# Designing a minibinder against an Acidianus hydrogenase maturation protease

The starting design was an 81-residue helical minibinder, set against a hydrogenase maturation protease from Acidianus (the sequence used may be one domain of the protein). All structures and binding outcomes here came from computational prediction, and none was measured.

Target sequence: MRILIAGIGNSFMMDDGCGSYVVNSLKVEGVDVRDYSTGSMSLFDDAENYDLVIVIDAAAIEKDVEVIELKPRELGDSVLSMISSGSHGIGIEDIVTFLSTGRLKTRFILVGCKPHKIDVGIGLSTEMKQNCIKAIEELGKLLEIFNVKLNVEESKENFLKNEI

Starting binder sequence: SLRKKLKELYERLKEKYKDNPEIQNFLDQLYYGSGFGADYYMMRLMEEVPPEDKDLAQRFLRAYVKIYRIRKYGRPNPEDL

Here is the predicted structure of the unmutated complex.
């Protein structure tokens, strides 16, 4: 099984950049890890080479962290119009729309982190830092299902060192 | 509205820096663009704008981010209006 761990988000918008901080902190072997930042359209080109893509991104969720498999839906004309309207950064809706075309067999799992501060700036809120630590823990559990060993403790140490 | 404020700030910066092709490009990529590379263009705009206009550029970027927040997260911060 070929697995890609993809970070998505805008690091110049505070908590929106959490995906980049997480993926750049990971200590893992046997999978590819890439920071897509705001260039996530290349993710769809890359995704055809993988069986599973795990996306780390900030998301409008009630919990601190959610792990959600993104499944195909009927072709969504409203989601298609968001892509064409120049939505800032490729998000969950764009992934769902692309999967709905049936062109990819790749599974997509979102590890979503609840943001607390979205503003012009660099760095994560205290709350988002805590959520990113939880996300690394959840990612470790998820990867274990696929027989991939994430060094959770070293990844958390790298994250905290990179964030100070 | 936020879009009218963004347009006003965009036009002020475009006119003030009409002889600076890099600033022109960064503004256009943010205002008209699809969002690809937005973090790069936000950073580069702040780097290239002279110190006396950093505040004007910051106001443009804040308007941009407020619109982005509504689109991605469905809710403005309390300070948005």
């Amino acid at each position: 099984m070929r697995i890609l761990i993809a970070g998505i988000g805008n690091s110049f918008m505070m908590d929106d950049g959490c995906g980049s901080y997480v993926v750049n902190s990971l200590k893992v072997e046997g999978v590819d890890v890439r920071d897509y930042s705001t260039g996530s359209m290349s993710l769809f080109d890359d995704a055809e080479n993988y069986d599973l893509v795990i996306v780390i991104d900030a998301a409008a969720i009630e919990k601190d962290v959610e792990v959600i498999e993104l499944k195909p839906r009927e072709l969504g004309d409203s989601v298609l119009s968001m892509i064409s309207s120049g939505s800032h950064g490729i998000g969950i809706e764009d992934i769902v729309t692309f999967l709905s075309t049936g062109r990819l067999k790749t599974r997509f799992i979102l590890v979503g982190c609840k943001p607390h501060k979205i503003d012009v700036g660099i760095g994560l809120s205290t709350e988002m830092k805590q959520n990113c630590i939880k996300a690394i823990e959840e990612l470790g559990k998820l990867l274990e299902i696929f027989n991939v060993k994430l060094n959770v403790e070293e990844s958390k140490e790298n994250f905290l060192k990179n964030e100070i | 509205s936020l879009r009218k404020k963004l347009k006003e700030l965009y036009e002020r910066l475009k006119e003030k820096y009409k002889d600076n092709p890099e600033i022109q490009n960064f503004l256009d990529q943010l205002y008209y663009g699809s969002g690809f590379g937005a973090d790069y263009y936000m950073m580069r705009l702040m780097e290239e704008v002279p110190p006396e206009d950093k505040d004007l550029a910051q106001r443009f970027l804040r308007a941009y981010v407020k619109i982005y927040r509504i689109r991605k997260y469905g809710r403005p911060n309390p300070e948005d209006l």

The binder sat on a site made mostly of target loops. Its F36, in the loop before helix 3, lay against target G39, M41 and I90. The backbones of binder G37 and A38 hydrogen-bonded to target T38, as did binder D39. Along helix 3, D39, M42 and M43 gathered around target F12, with M42 also reaching target M13 and V120.

Helix 4 supplied the rest of the interface. Binder Y64, V65 and Y68 surrounded target M13, while V65 and R69 met the target loop running from I118 to V120. Binder R62 formed a salt bridge with target D119, and binder K72 paired with target D16 and D57. Binder Y68 and Y73 both hydrogen-bonded to D16, and the Y73 ring rested on target A58, A59, A60, P115 and I118.

Each step made one or two changes to the baseline, meaning the best design up to that point, and was compared with it.

## Step 1: G37A

With G37A, the binder was predicted to bind more weakly. This loop position kept its backbone hydrogen bond to target T38, but neighbouring binder F36 lost touch with target I90. Glycine can adopt backbone angles that are costly for other residues, so the added methyl group may have strained the turn into helix 3. The starting design remained the baseline.

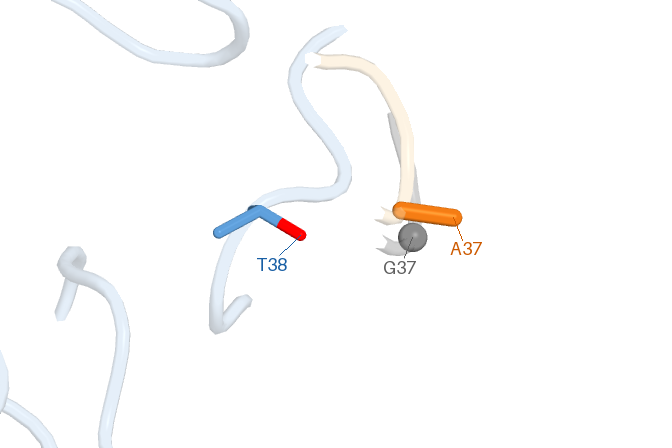
G37A beside target T38, with the old side chain in gray, the new one in orange and target residues in blue. The close-ups each come from a single predicted structure, whose polar contacts are dashed; the text follows the consensus of the predictions, so the two can differ.

## Step 2: V65I

V65I was expected to reduce affinity sharply, and the model could no longer place the binder with confidence. In the baseline, this helix 4 valine nestled among target M13, I118, D119 and V120. Isoleucine is similarly hydrophobic and only one carbon larger, which suggests that the space had little room to spare. The valine was kept.

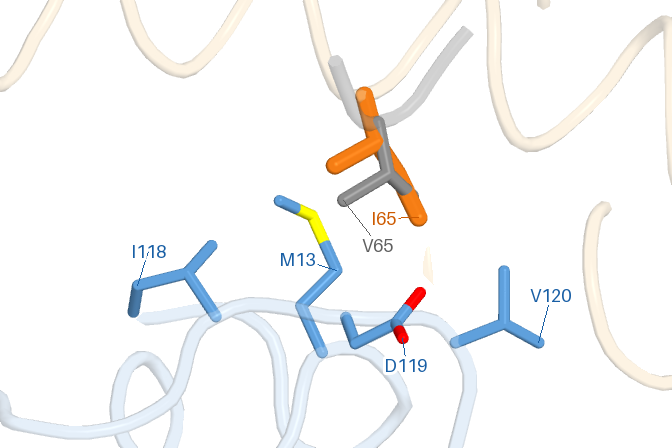
V65I among target M13, I118, D119 and V120.

## Step 3: L61K and Y64H

The pair L61K and Y64H underperformed badly in silico, yielding no reliable bound structure. On helix 4, L61 had only grazed target V120, whereas Y64 had lain against target M13. Lysine brought a charge near a hydrophobic side chain, and histidine offered the methionine a smaller, more polar ring. Either could have been responsible, and neither was carried forward.

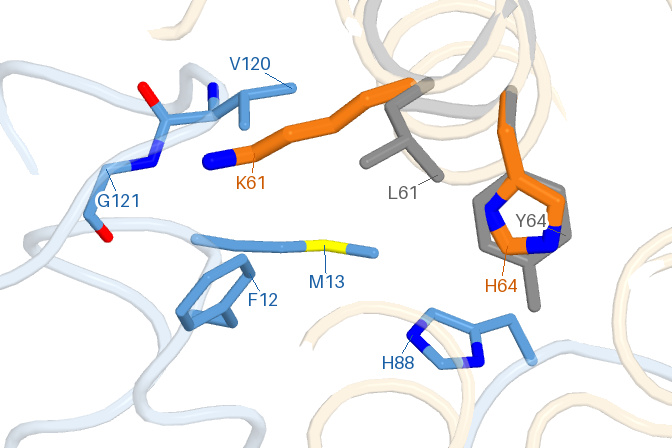
L61K and Y64H, with the variant laid onto the earlier design's pose, near target F12, M13, H88, V120 and G121.

## Step 4: F36T and V65L

Combining F36T with V65L made the modelled interaction much weaker. The binder shifted on the target. Threonine in the loop retained only target G39 from the phenylalanine's partners, and leucine on helix 4 kept target M13 and V120 while losing I118 and D119.

Helix 3 also loosened, as binder D39, M42 and M43 gave up packing against target T38, M13 and F12, respectively. New contacts, from binder G35 to target T38, Y68 to N10 and R69 to M13, evidently did not compensate. The result fits a tight size limit at position 65, although F36T may have contributed. Both changes were dropped.

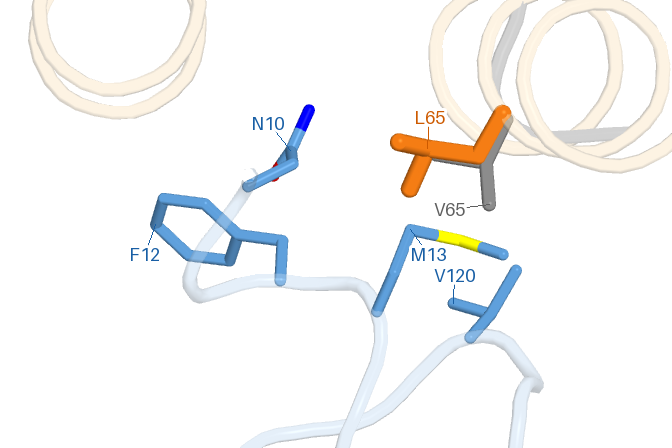
V65L near target N10, F12, M13 and V120, with the old binder laid onto the new pose.

## Step 5: M43R

M43R was expected to enhance affinity. The helix 3 methionine had packed against target F12, and the arginine only brushed that ring. Binder F36 also lost target I90, as it had in step 1 with the opposite outcome, so that contact seems a poor guide.

The contacts do not explain the gain. One possibility is that a long, charged side chain suits a position at the rim of the interface, facing a target site with several aspartates. The M43R design became the baseline.

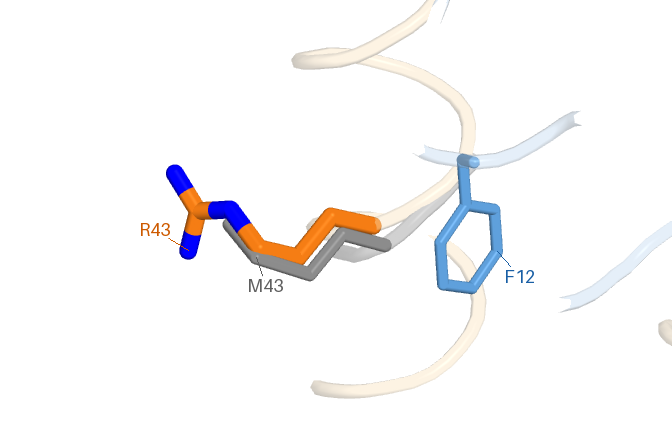
M43R next to target F12.

## Step 6: L61F and Y68H

Together, L61F and Y68H ranked far lower than the new baseline, and the binder's placement became uncertain. Both positions are on helix 4. L61 had by now settled against target V120, while Y68 covered target M13 and hydrogen-bonded to target D16.

Histidine is shorter than tyrosine and would struggle to do both jobs, and phenylalanine may have been too bulky beside V120. Their effects could not be separated, and the baseline stayed as it was.

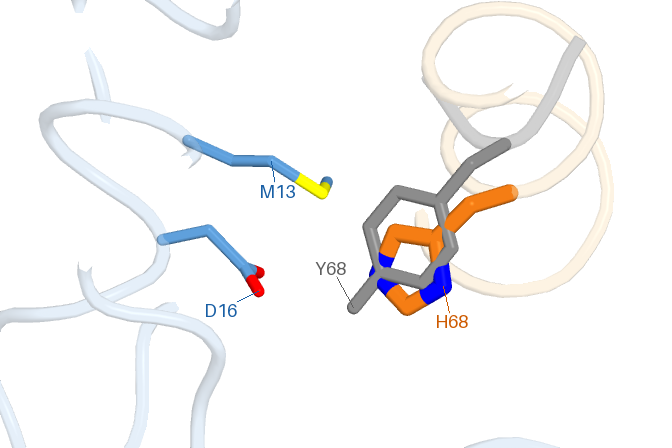
Y68H with target M13 and D16.

## Step 7: R71S

R71S left predicted affinity about the same. The helix 4 arginine had skimmed the target loop from G86 to G89. With serine there, the binder backbone hydrogen-bonded to the backbone of target G86. Elsewhere, binder D39 gained a backbone hydrogen bond to target T38, and binder L61 came away from target V120. The long, charged side chain appeared dispensable, but the change offered no advantage and was not adopted.

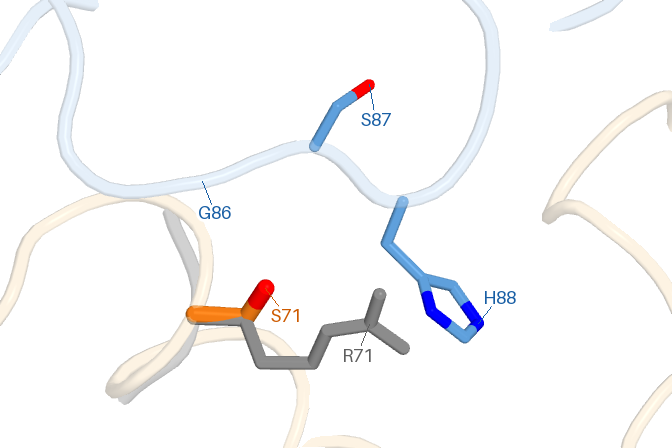
R71S beside target G86, S87 and H88.

## Step 8: R71K

The R71K variant ranked level with the baseline. Lysine preserved the positive charge and lay more firmly against target G86 and H88 than arginine had. Since serine and lysine gave similar results, this edge of helix 4 seemed to contribute little through its side chain. R71 was retained.

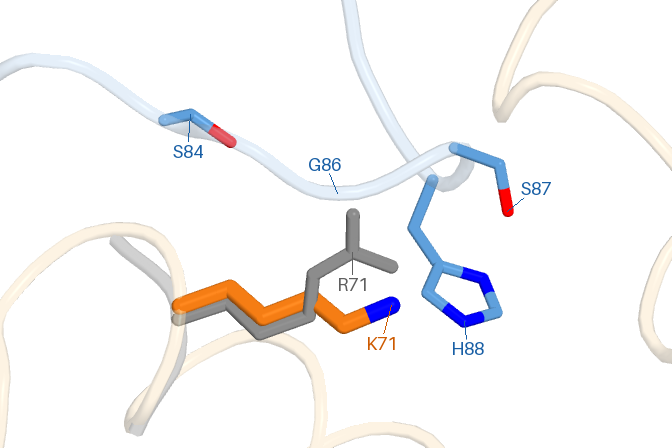
R71K near target S84, G86, S87 and H88.

## Step 9: M42A

After M42A, the binder was predicted to bind far more weakly. No dependable model of the complex emerged. From helix 3, the methionine had spanned target F12, M13 and V120, a hydrophobic cluster well suited to a long, flexible, nonpolar side chain. Alanine cannot reach that far and probably left a gap in the middle of the interface. Because the change was made alone, it marked M42 as a likely anchor, and the methionine stayed.

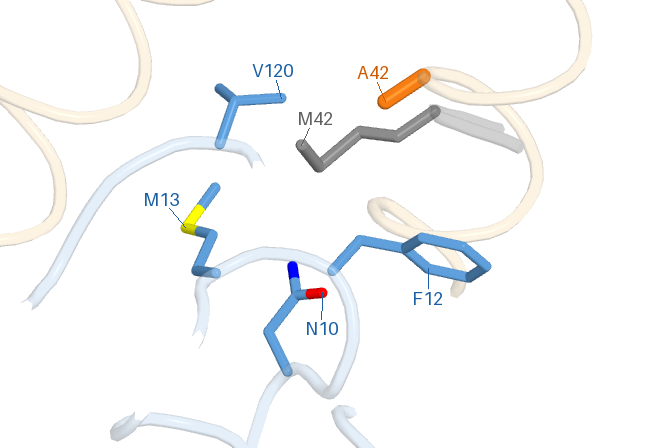
M42A facing target N10, F12, M13 and V120.

## Step 10: F36A and D80L

The design carrying F36A and D80L outperformed the baseline in silico. Binder F36, by then resting only on target G39, became an alanine that just touched target T38. In the binder's C-terminal tail, D80 had made no lasting contact, whereas leucine packed against target P115 and H116.

Leucine suits the nonpolar face of a proline ring, so the tail may have gained a useful foothold. Removing a bulky, underused phenylalanine may also have helped, and neither change was tested alone. Both joined M43R in the new baseline.

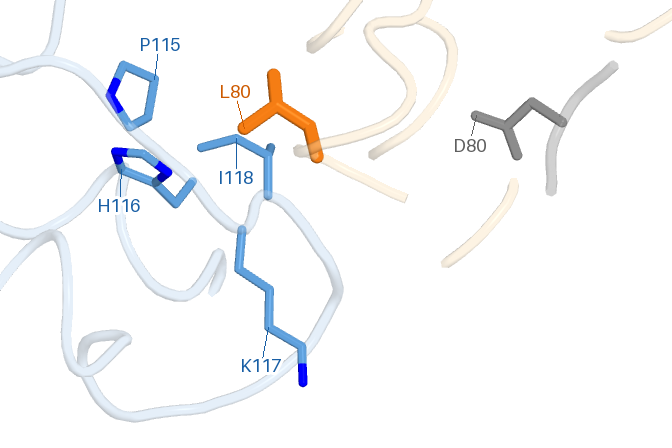
D80L near target P115, H116, K117 and I118, with the old binder laid onto the new pose.

## Step 11: L81M

L81M made no appreciable difference to the modelled interaction. This is the binder's last residue, and neither leucine nor methionine held a stable contact with the target. Despite sitting next to L80, the position apparently had no surface to engage. The baseline kept its leucine.

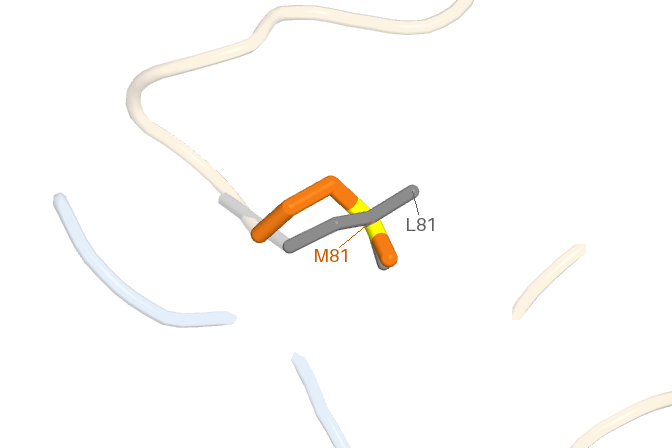
L81M, with no target residue close enough to be drawn.

## Step 12: Q58L

With Q58L, expected affinity was essentially unchanged. The helix 4 glutamine had made only glancing contact with target V120, and leucine packed against it more fully. The two hydrophobic side chains were a reasonable match, but binder L61, R62 and V65 already bordered V120, perhaps leaving little to gain. The change was set aside.

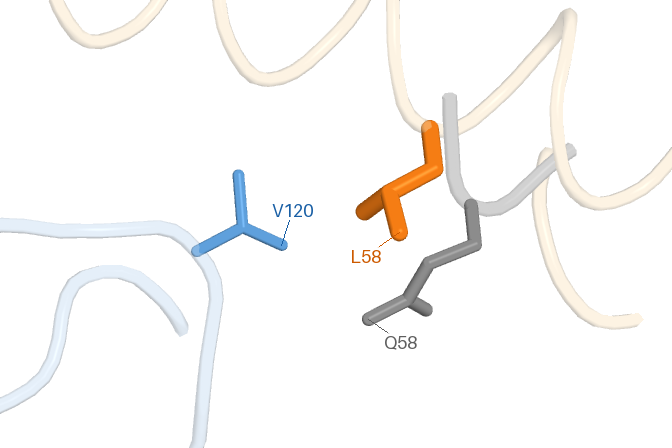
Q58L beside target V120.

## Step 13: S34N and P78L

S34N and P78L together performed on a par with the baseline in silico. Neither original loop residue had engaged the target consistently. Binder N34 made a backbone-to-backbone hydrogen bond with target G89, binder L78 lightly touched target P115 through I118, and binder Y68 gained contact with target H88.

Meanwhile, binder R62 lost its salt bridge with target D119, and binder L80 slipped off target H116. The gains and losses may have cancelled, or all may have been minor. Neither change was kept.

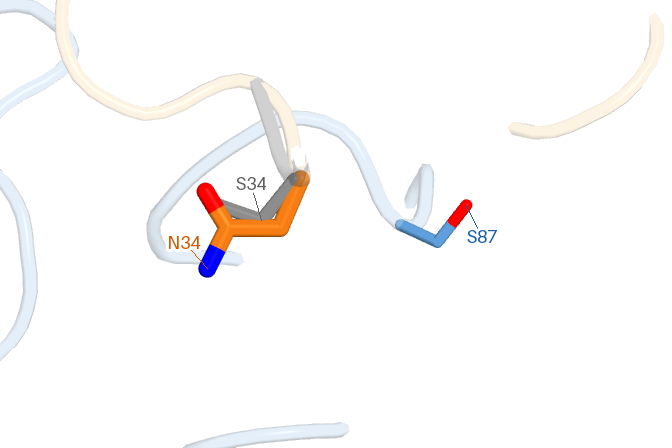
S34N near target S87.

## Step 14: R62P and Y73F

Introducing R62P with Y73F was expected to reduce affinity greatly, and the predicted arrangement of the two proteins became unreliable. Binder R62 had paired with target D119 and leaned on V120. Binder Y73 had hydrogen-bonded to target D16 while its ring covered A58, A59, A60, P115 and I118.

Proline lacks a backbone NH and could have distorted helix 4, while phenylalanine lacks the hydroxyl needed to bond with D16. The salt bridge had disappeared in step 13 without a net penalty, so its loss alone seems an unlikely cause. The helix distortion and missing hydroxyl both remained plausible, and the pair was discarded.

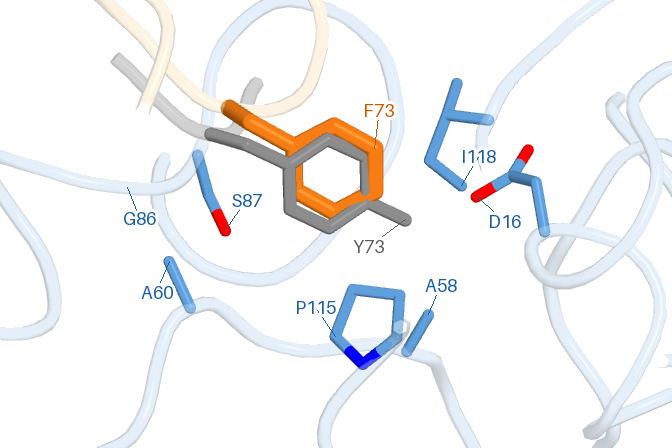
Y73F among target D16, A58, A60, G86, S87, P115 and I118.

## Step 15: Q24S

Q24S ranked about the same as the baseline. The position is on helix 2, away from the interface, and neither residue made a persistent contact with the target. Exchanging one polar side chain for another there had little apparent consequence, and Q24 remained.

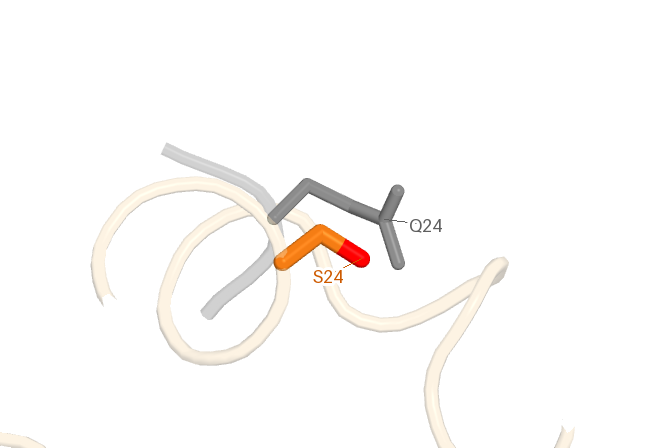
Q24S, with no target residue near enough to be shown.

## Step 16: D39S and V65T

The modelled interaction got weaker with D39S and V65T. At the start of helix 3, D39 had contacted target N10 and hydrogen-bonded to target T38. Serine kept N10 but bonded to target S37 instead. On helix 4, threonine preserved all of the valine's neighbours, while in the tail L80 lost target H116.

Threonine has nearly the shape of valine, which may explain why it still fitted, but it places a hydroxyl among largely nonpolar groups. That mismatch, the lost bond to T38, or both could account for the decline. The baseline was unchanged.

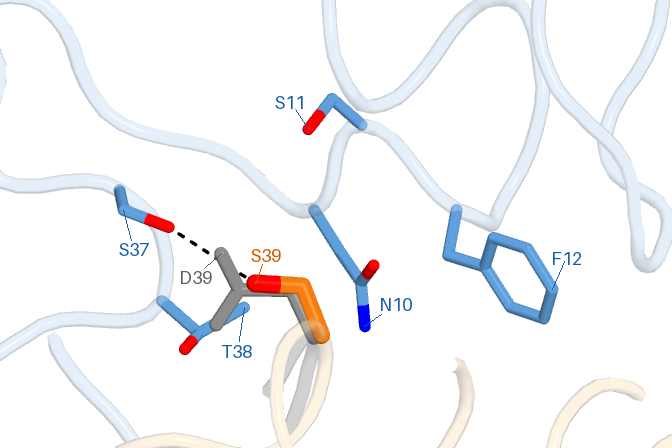
D39S near target N10, S11, F12, S37 and T38.

## Step 17: R69T and I70Q

Predicted binding held roughly steady with R69T and I70Q. Binder R69 had lain along target I118, which the shorter threonine scarcely reached. Next to it on helix 4, position 70 stayed clear of the target as either isoleucine or glutamine. The arginine's packing therefore seemed to matter little, though it was not tested alone. Neither change was carried forward.

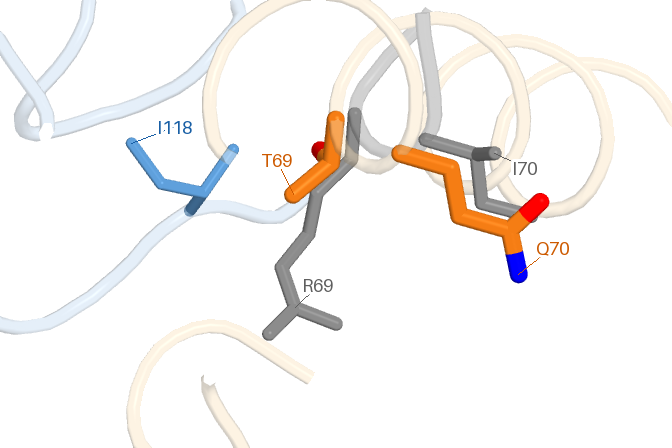
R69T and I70Q beside target I118.

## The final design

The best design was the baseline established in step 10, carrying F36A, M43R and D80L. It ranked far higher than the starting design, and its interface was predicted with confidence. It preserved the central contacts of helices 3 and 4, with R43 resting on target F12 and L80 on target P115 and H116.

Final binder sequence: SLRKKLKELYERLKEKYKDNPEIQNFLDQLYYGSGAGADYYMRRLMEEVPPEDKDLAQRFLRAYVKIYRIRKYGRPNPELL

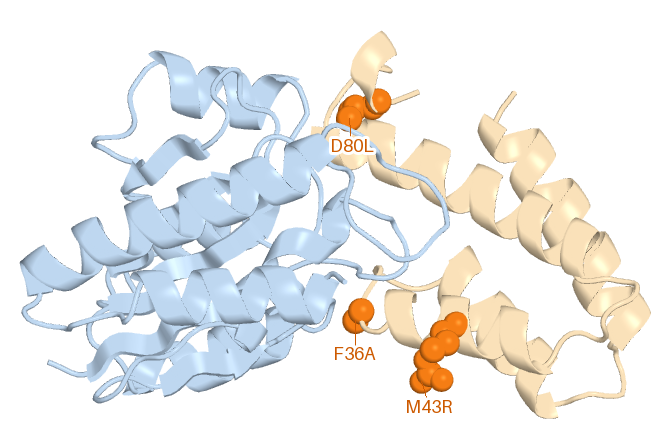
The final complex, with the target in pale blue, the binder in pale orange and the side chains that differ from the start as orange spheres.

## What this target wants from a binder

The predictions favor closely fitted hydrophobic side chains around target F12, M13, I118 and V120. The clearest cases are a long methionine at binder position 42 and a compact valine at 65. Shortening the first or enlarging the second was enough to undo the modelled complex.

Around that core, they favor keeping glycine at binder position 37 and aspartate at 39, both bonding to target T38. They also support retaining L61, Y64, Y68 and Y73, with the last two donating hydrogen bonds to target D16, although that evidence comes from paired changes. Binder K72 complements target D16 and D57 but was never varied.

At the rim, the predictions favor arginine at binder position 43, and alanine at 36 combined with leucine at 80. Positions 24, 58, 69, 70, 71 and 81 tolerated the changes tried, and extra contacts at 58 and 71 brought no computed benefit. The results argue against crowding or hollowing out the hydrophobic core and, less directly, against putting polar groups into it, replacing the interface tyrosines or placing proline within helix 4.